# A nanobody against elongation factor 1-beta

The nanobody covers a patch of strands and adjoining loops on elongation factor 1-beta, where exposed hydrophobic side chains lie alongside charged ones. All structures and binding outcomes described here are computed predictions, with no laboratory measurement behind them.

Target sequence, possibly a single domain: MGEVIALIRVMPNGVLDDVKMKTLNNKIKETIKEPAKLARLEVKDIAFGLRAVNVTVVVPDAAGGVDPIAEKLSKIESVESAEVVDVGRI

Starting nanobody: QVQLQESGGGLVQAGGSLRLSCAASAANFRLYIMGWYRQAPGKERAAAAAALPKSSFIAADSVKGRFTISRDNAKNTVYLQMNSLKPEDTAVYYCAAVSLVDDGAKYWGQGTQVTVSS

This is the structural model for those sequences.
């Protein structure tokens, strides 16, 4: 039984200050539940004062893939988009 | 590998308006933040406005209420409507595309001159 590691880029719908960014990071952590595991969460400066959150998740092959996780993340208040940007097997 | 072509710059009197356009050659335009930077003589290039793929817009405080950015995803084009222009808006305006998937990689146009006379 294998696992998939994926990078999901979460883009806010505007410029979030540090407090609002921390709130978003906490909501991301709360959204990722068994059988998915949060491996890494990294805030990246992008452009125009926008910052993205790079979310690395590990999902068992049998758990329905990473797309449902990205969909849930995209529905968080203050999120413009959540896109799967890289996928690999481990 | 995005190519960007600006148009619409020129000379205008203070209080006037201009509309800049930027056409992009990109395989998946919706994966980019599109925006405008400007560089006034002797100054650093600075962000003016940005359009996120789905409807969110950002404008610098210095241009809020005067500049409106819009994007047409079907035509791979972004527009900057500049109203109530002031001499301090004189700058080279650069279209930029910022990749949402390539860790924020930026692509630049050649720039278009906007000159606002008193």
């Amino acid at each position: 039984m294998g696992e998939v590691i994926a990078l999901i880029r979460v883009m806010p719908n505007g410029v979030l200050d540090d407090v609002k960014m921390k709130t978003l990071n906490n909501k991301i952590k709360e959204t990722i539940k068994e059988p998915a595991k949060l491996a890494r969460l990294e805030v990246k400066d992008i452009a125009f004062g926008l910052r993205a959150v790079n979310v690395t998740v590990v999902v068992p092959d049998a758990a329905g893939g990473v797309d449902p996780i990205a969909e849930k993340l995209s529905k968080i208040e203050s999120v413009e988009s959540a896109e799967v940007v890289d996928v690999g097997r481990i | 590998q995005v190519q960007l072509q600006e148009s619409g710059g020129g000379l205008v009197q203070a209080g006037g308006s201009l509309r800049l356009s930027c056409a992009a050659s990109a395989a998946n335009f919706r994966l980019y933040i599109m925006g405008w930077y400007r560089q006034a003589p002797g100054k650093e290039r600075a962000a003016a406005a940005a359009a996120l793929p789905k409807s969110s817009f950002i404008a610098a405080d210095s241009v809020k209420g005067r500049f409106t950015i819009s994007r047409d995803n079907a035509k791979n084009t972004v527009y900057l409507q500049m109203n109530s222009l002031k001499p301090e808006d004189t700058a080279v305006y650069y279209c930029a595309a910022v990749s949402l998937v390539d860790d924020g990689a930026k692509y630049w146009g050649q720039g278009t001159q906007v000159t606002v006379s008193s």

Numbering is sequential along each chain and follows no antibody scheme. At the start, the binder's CDR1, CDR2 and framework surround target F48. CDR2 also meets target N13, L50 and E80, while binder R30 and D103 form salt bridges with target E83 and R9, respectively. Every replacement is made in the binder, and each trial is compared with the running best.

## CDR2 and CDR3 around the target's loops

Trial 1 changes I to V at position 58, and the modelled interface improves. The smaller side chain still touches target L50, and binder I33 gains contact with target M11 and L50, although a hydrogen bond from binder K54 to the target E80 backbone disappears. Trimming the side chain may let its neighbours settle closer. V58 is carried forward.

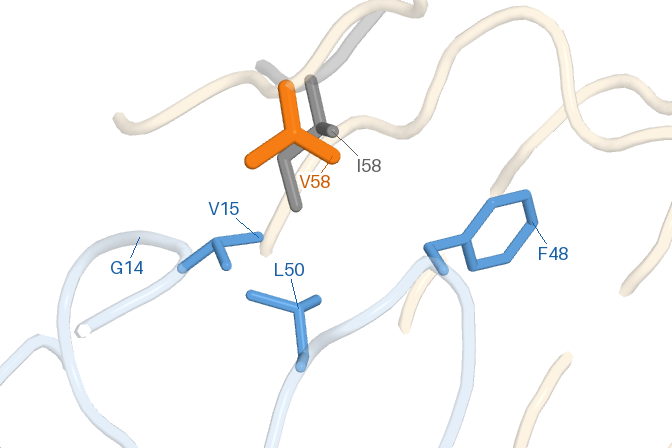
I to V at position 58 near target F48 and L50, with the old side chain gray, the new one orange and target residues blue. Here and below, any dashes link polar atoms that lie close in one sampled model; the text goes by what most predictions agree on, which may be fewer bonds.

Trial 2 combines S to M at position 56 with K to M at position 106. The modelled interface improves. M56 gives up the serine's hydrogen bonds to target N13 and E80, while M106 rests against target A47 and F48, a nonpolar spot the lysine hardly reached. That fit plausibly helps, but neither replacement is tested alone. Both are kept.

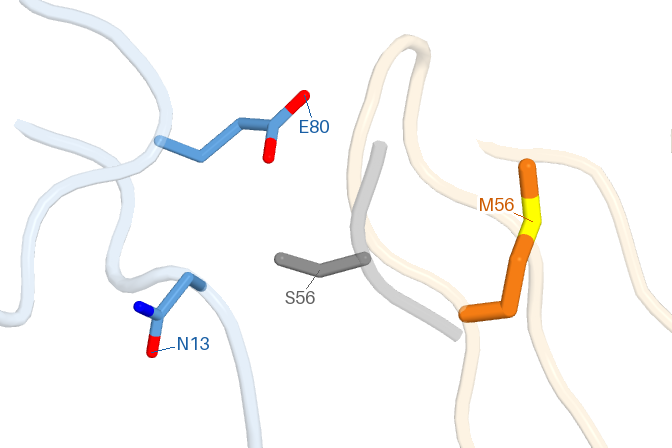
S to M at position 56, with target N13 and E80.

Trial 3 pairs K to Y at position 54 with G to F at position 104, and the modelled interface deteriorates. Y54 retains only part of the lysine's hydrogen bonding to target E80. F104 reaches target R9, I46 and A52, but binder D102 loses a backbone hydrogen bond to R9. The pair is dropped, with the cause unresolved.

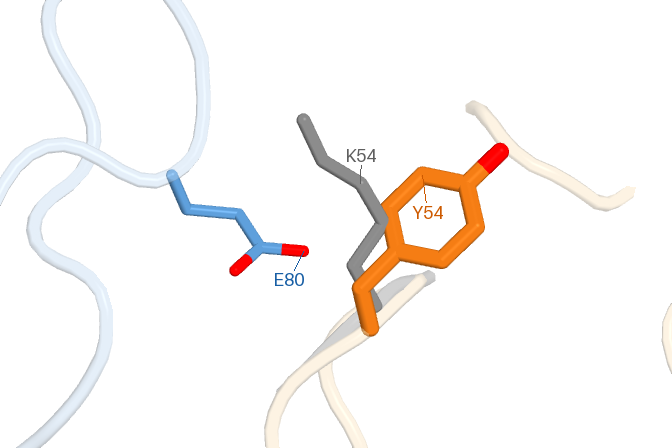
K to Y at position 54, with target E80.

In trial 4, I to R at position 33 and F to M at position 57 make the modelled interface deteriorate sharply. The binder can no longer be placed reliably. Previously, I33 touched target M11, F48 and L50, and F57 touched target G14, V15 and L50. Burying a charge or removing the ring could each upset this largely nonpolar contact.

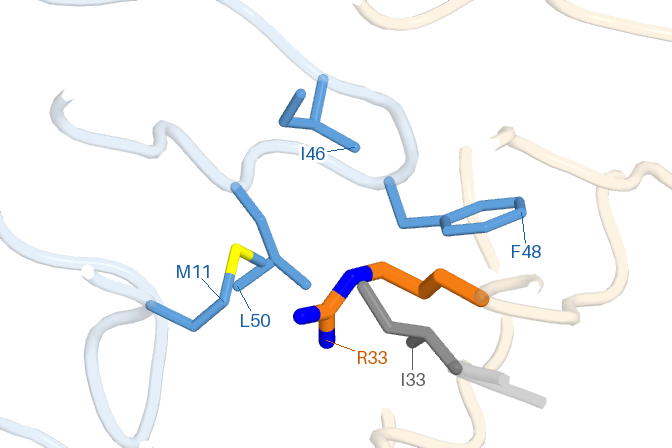
I to R at position 33, with target M11, I46, F48 and L50.

Trial 5 makes K to Y at position 54 alone. The modelled interface deteriorates. The hydrogen bond to the target E80 backbone goes again, as do contacts from binder A96 to target F48 and binder M106 to target A47. In this design, the tyrosine is a setback even without F104.

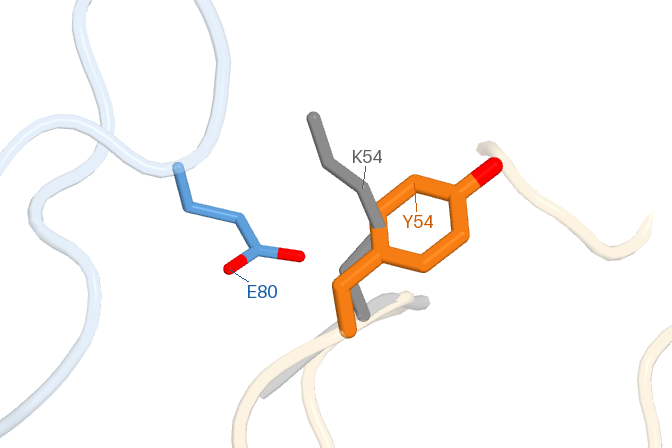
K to Y at position 54 beside target E80.

## The pocket around target F48

With G to N at position 35 in trial 6, the modelled interface deteriorates severely, leaving the binding arrangement uncertain. The glycine only grazes target F48, so its value may lie in leaving room for that ring or for the nanobody's own fold.

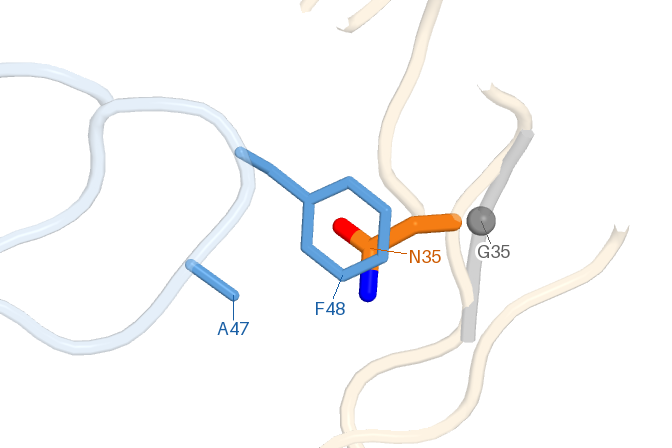
G to N at position 35 near target A47 and F48, with the variant laid onto the earlier design's pose.

Trial 7 changes A to L at position 59, and the modelled interface deteriorates. Leucine reaches target F48, which alanine only brushed, but binder Y37 loses its hydrogen bond to the F48 backbone. Binder V98 and M106 also leave target I46 and A47. The extra bulk seems to displace existing contacts.

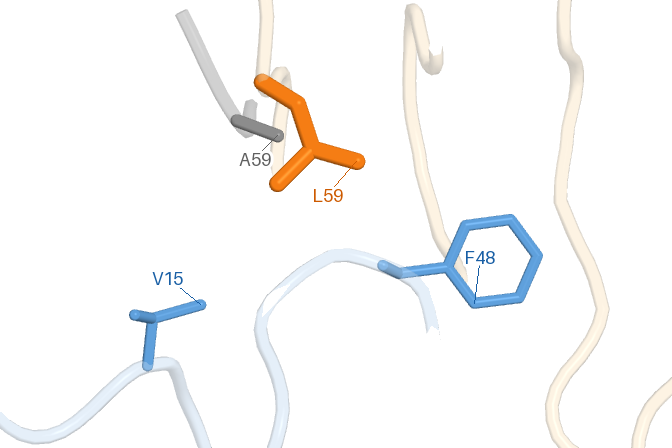
A to L at position 59, with target V15 and F48.

## CDR3 on the strands

Trial 8 brings together L to I at position 100 and G to F at position 104. The modelled interface improves. I100 keeps the contact with target M11, adds one with target R9 and hydrogen-bonds to R9 through its backbone. Where glycine had no lasting contact, F104 lies against target R9, I46 and A52, a surface suited to an aromatic ring. The binder's R30 salt bridge to target E83 also returns. Both replacements join the running best, with the credit undivided.

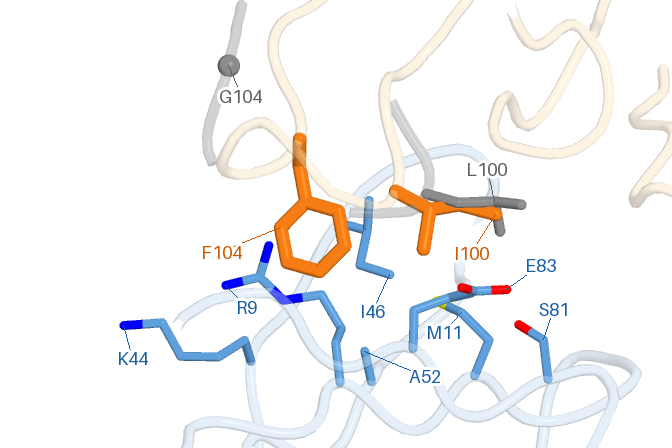
L to I at position 100 and G to F at position 104, with target R9, M11, I46 and A52.

## CDR2 beside target N13 and E80

In trial 9, S to G at position 55 causes the modelled interface to deteriorate steeply. In the running best, S55 hydrogen-bonds to the target N13 backbone and to target E80, as S56 once did. Glycine loses both bonds, and binder F57 leaves target V15, F48 and L50. The serine probably anchors the loop.

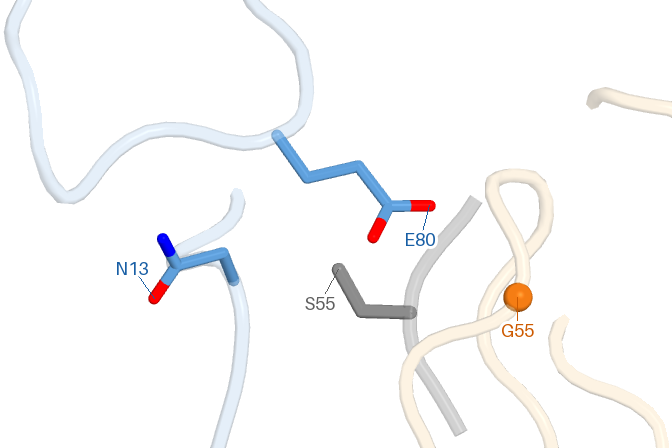
S to G at position 55, with target N13 and E80.

Trial 10 combines K to Y at position 54 with F to Y at position 57, and the modelled interface deteriorates greatly. Y54 preserves the lysine's contacts with target E80. Y57 still touches target V15 and L50, but trades nonpolar contact with target F48 for a hydrogen bond to its backbone.

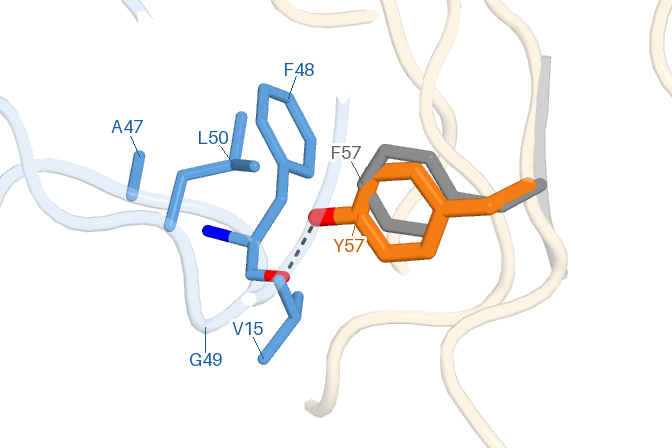
F to Y at position 57, with target V15, F48 and L50.

Under trial 11's K to Y at position 54 and M to S at position 56, the modelled interface deteriorates. Y54 adds contact with target S81. S56 regains its bonds to target N13 and E80, but binder S55 loses N13, and the binder's R30 salt bridge breaks. The neighbouring serines may compete for one site.

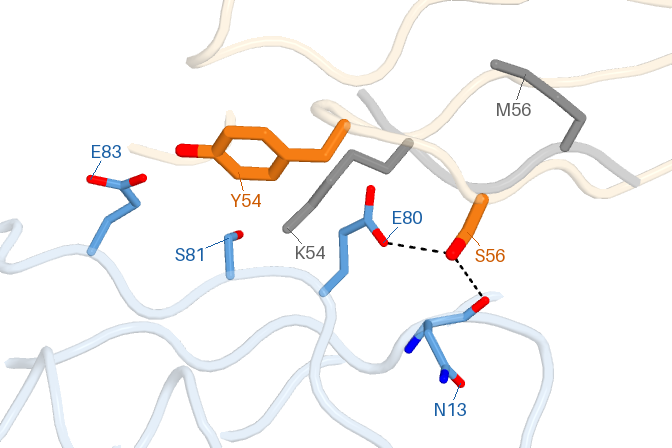
K to Y at position 54 and M to S at position 56, with target N13, E80 and S81.

Trial 12 isolates F to Y at position 57. The modelled interface deteriorates sharply, so this replacement could account for trial 10. The ring again exchanges nonpolar contact with target F48 for a hydrogen bond, while binder S55 loses its bond to target N13. The added hydroxyl appears to pull the loop out of position.

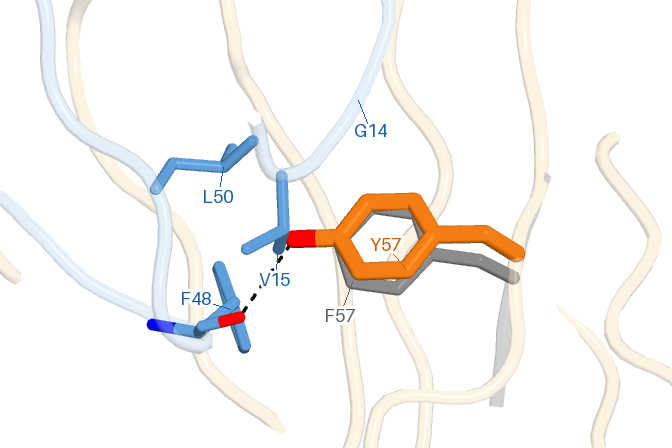
F to Y at position 57, with target G14, V15, F48 and L50.

Trial 13 joins K to Y at position 54 with S to G at position 55, and the modelled interface deteriorates severely. Y54 touches target E80 and S81, but G55 lacks the serine's hydrogen bonds, and binder R30 and L31 let go of target E83. Tyrosine does not make up for the missing serine.

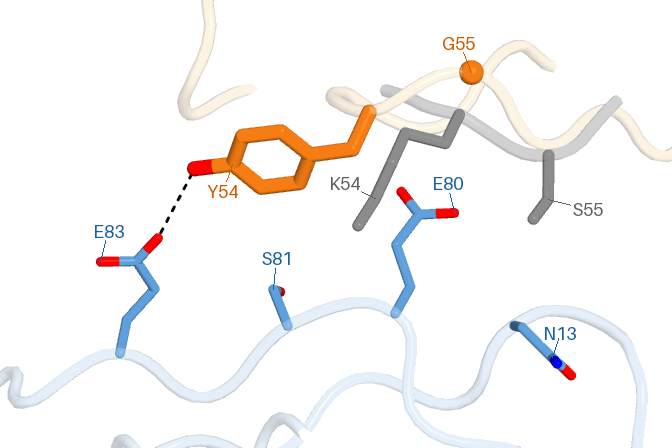
K to Y at position 54 and S to G at position 55, with target N13, E80 and E83.

## The charged margins

For trial 14, S to R at position 55 accompanies F to M at position 104. The modelled interface deteriorates by a wide margin. R55 touches target N13 without the serine's hydrogen bonds. M104 keeps target R9 and I46 but misses A52, and the binder's D103 salt bridge disappears. Losing S55 is a likely cause, given trial 9, though M104 may contribute.

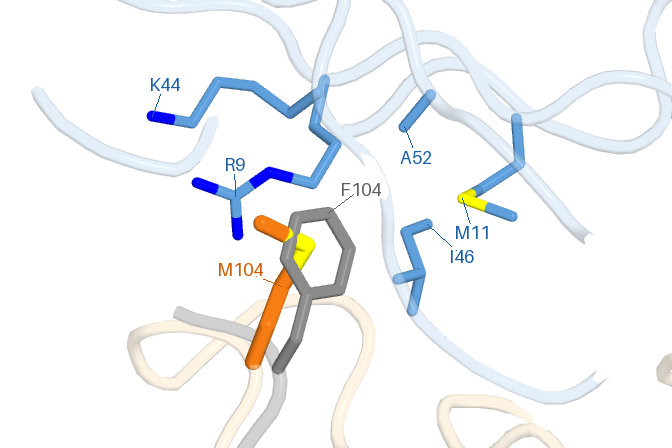
F to M at position 104, with target R9, I46 and A52.

Trial 15 tests K to Y at position 54 alone on the current running best, and the modelled interface is essentially unchanged. Contacts with target E80 persist. The bond lost in trial 5 is already absent, which may explain the tolerance. This also points to S56 as the likely problem in trial 11. K54 stays.

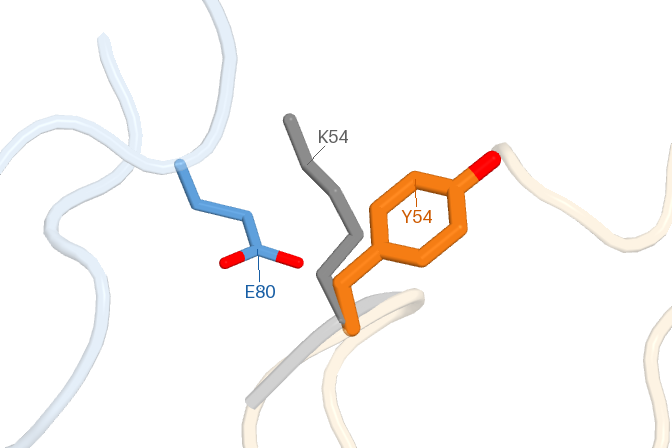
K to Y at position 54 next to target E80.

Trial 16 changes L to I at position 31 and D to N at position 103. The modelled interface deteriorates. I31 loses the leucine's contact with target E83, and neutral N103 scarcely meets target R9, where aspartate formed a salt bridge. Either loss could matter.

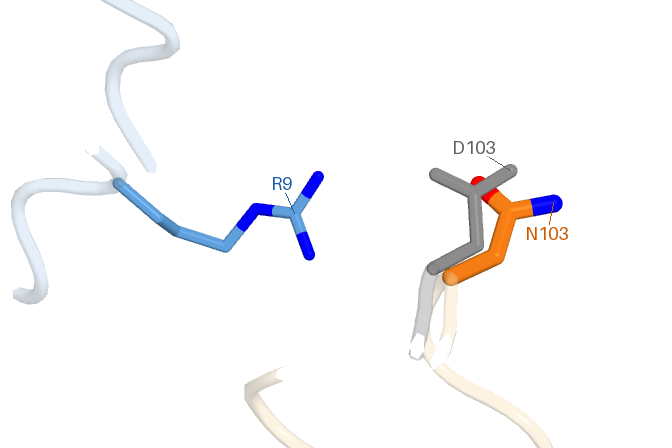
D to N at position 103, with target R9.

## What this target wants from a binder

The overall best is the design from trial 8, carrying M56, V58, I100, F104 and M106. Its modelled interface is confidently predicted and greatly improved over the start.

Final nanobody: QVQLQESGGGLVQAGGSLRLSCAASAANFRLYIMGWYRQAPGKERAAAAAALPKSMFVAADSVKGRFTISRDNAKNTVYLQMNSLKPEDTAVYYCAAVSIVDDFAMYWGQGTQVTVSS

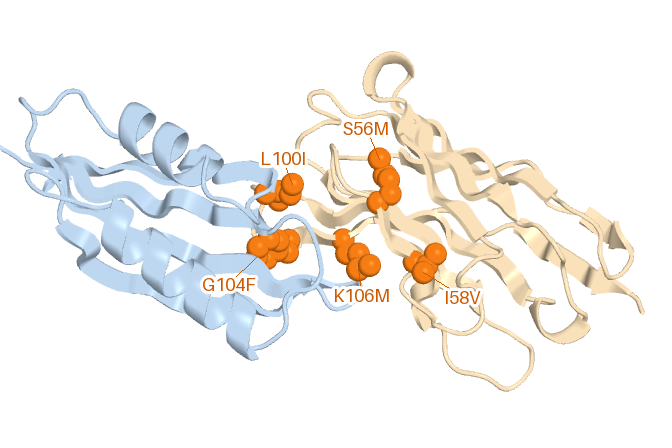
The final complex, with the target pale blue, the binder pale orange and side chains that differ from the start as orange spheres.

The predictions favor a largely nonpolar pocket for target F48 and L50, lined by binder I33, Y37, A47, A50 and F57, with small residues at binder positions 35 and 59. Binder position 55 wants serine's small hydroxyl side chain to link target N13 and E80. Across the strands, the favored design places hydrophobic I100 and aromatic F104 over target R9, M11, I46 and A52, although their separate contributions are unknown. It also retains opposite charges at the margins: binder R30 for target E83 and binder D103 for target R9.

The predictions argue against crowding the F48 pocket, adding a hydroxyl to binder F57 or removing binder S55. More tentatively, they disfavor a charge at binder position 33 and a second serine at 56, while tyrosine at 54 is at best neutral.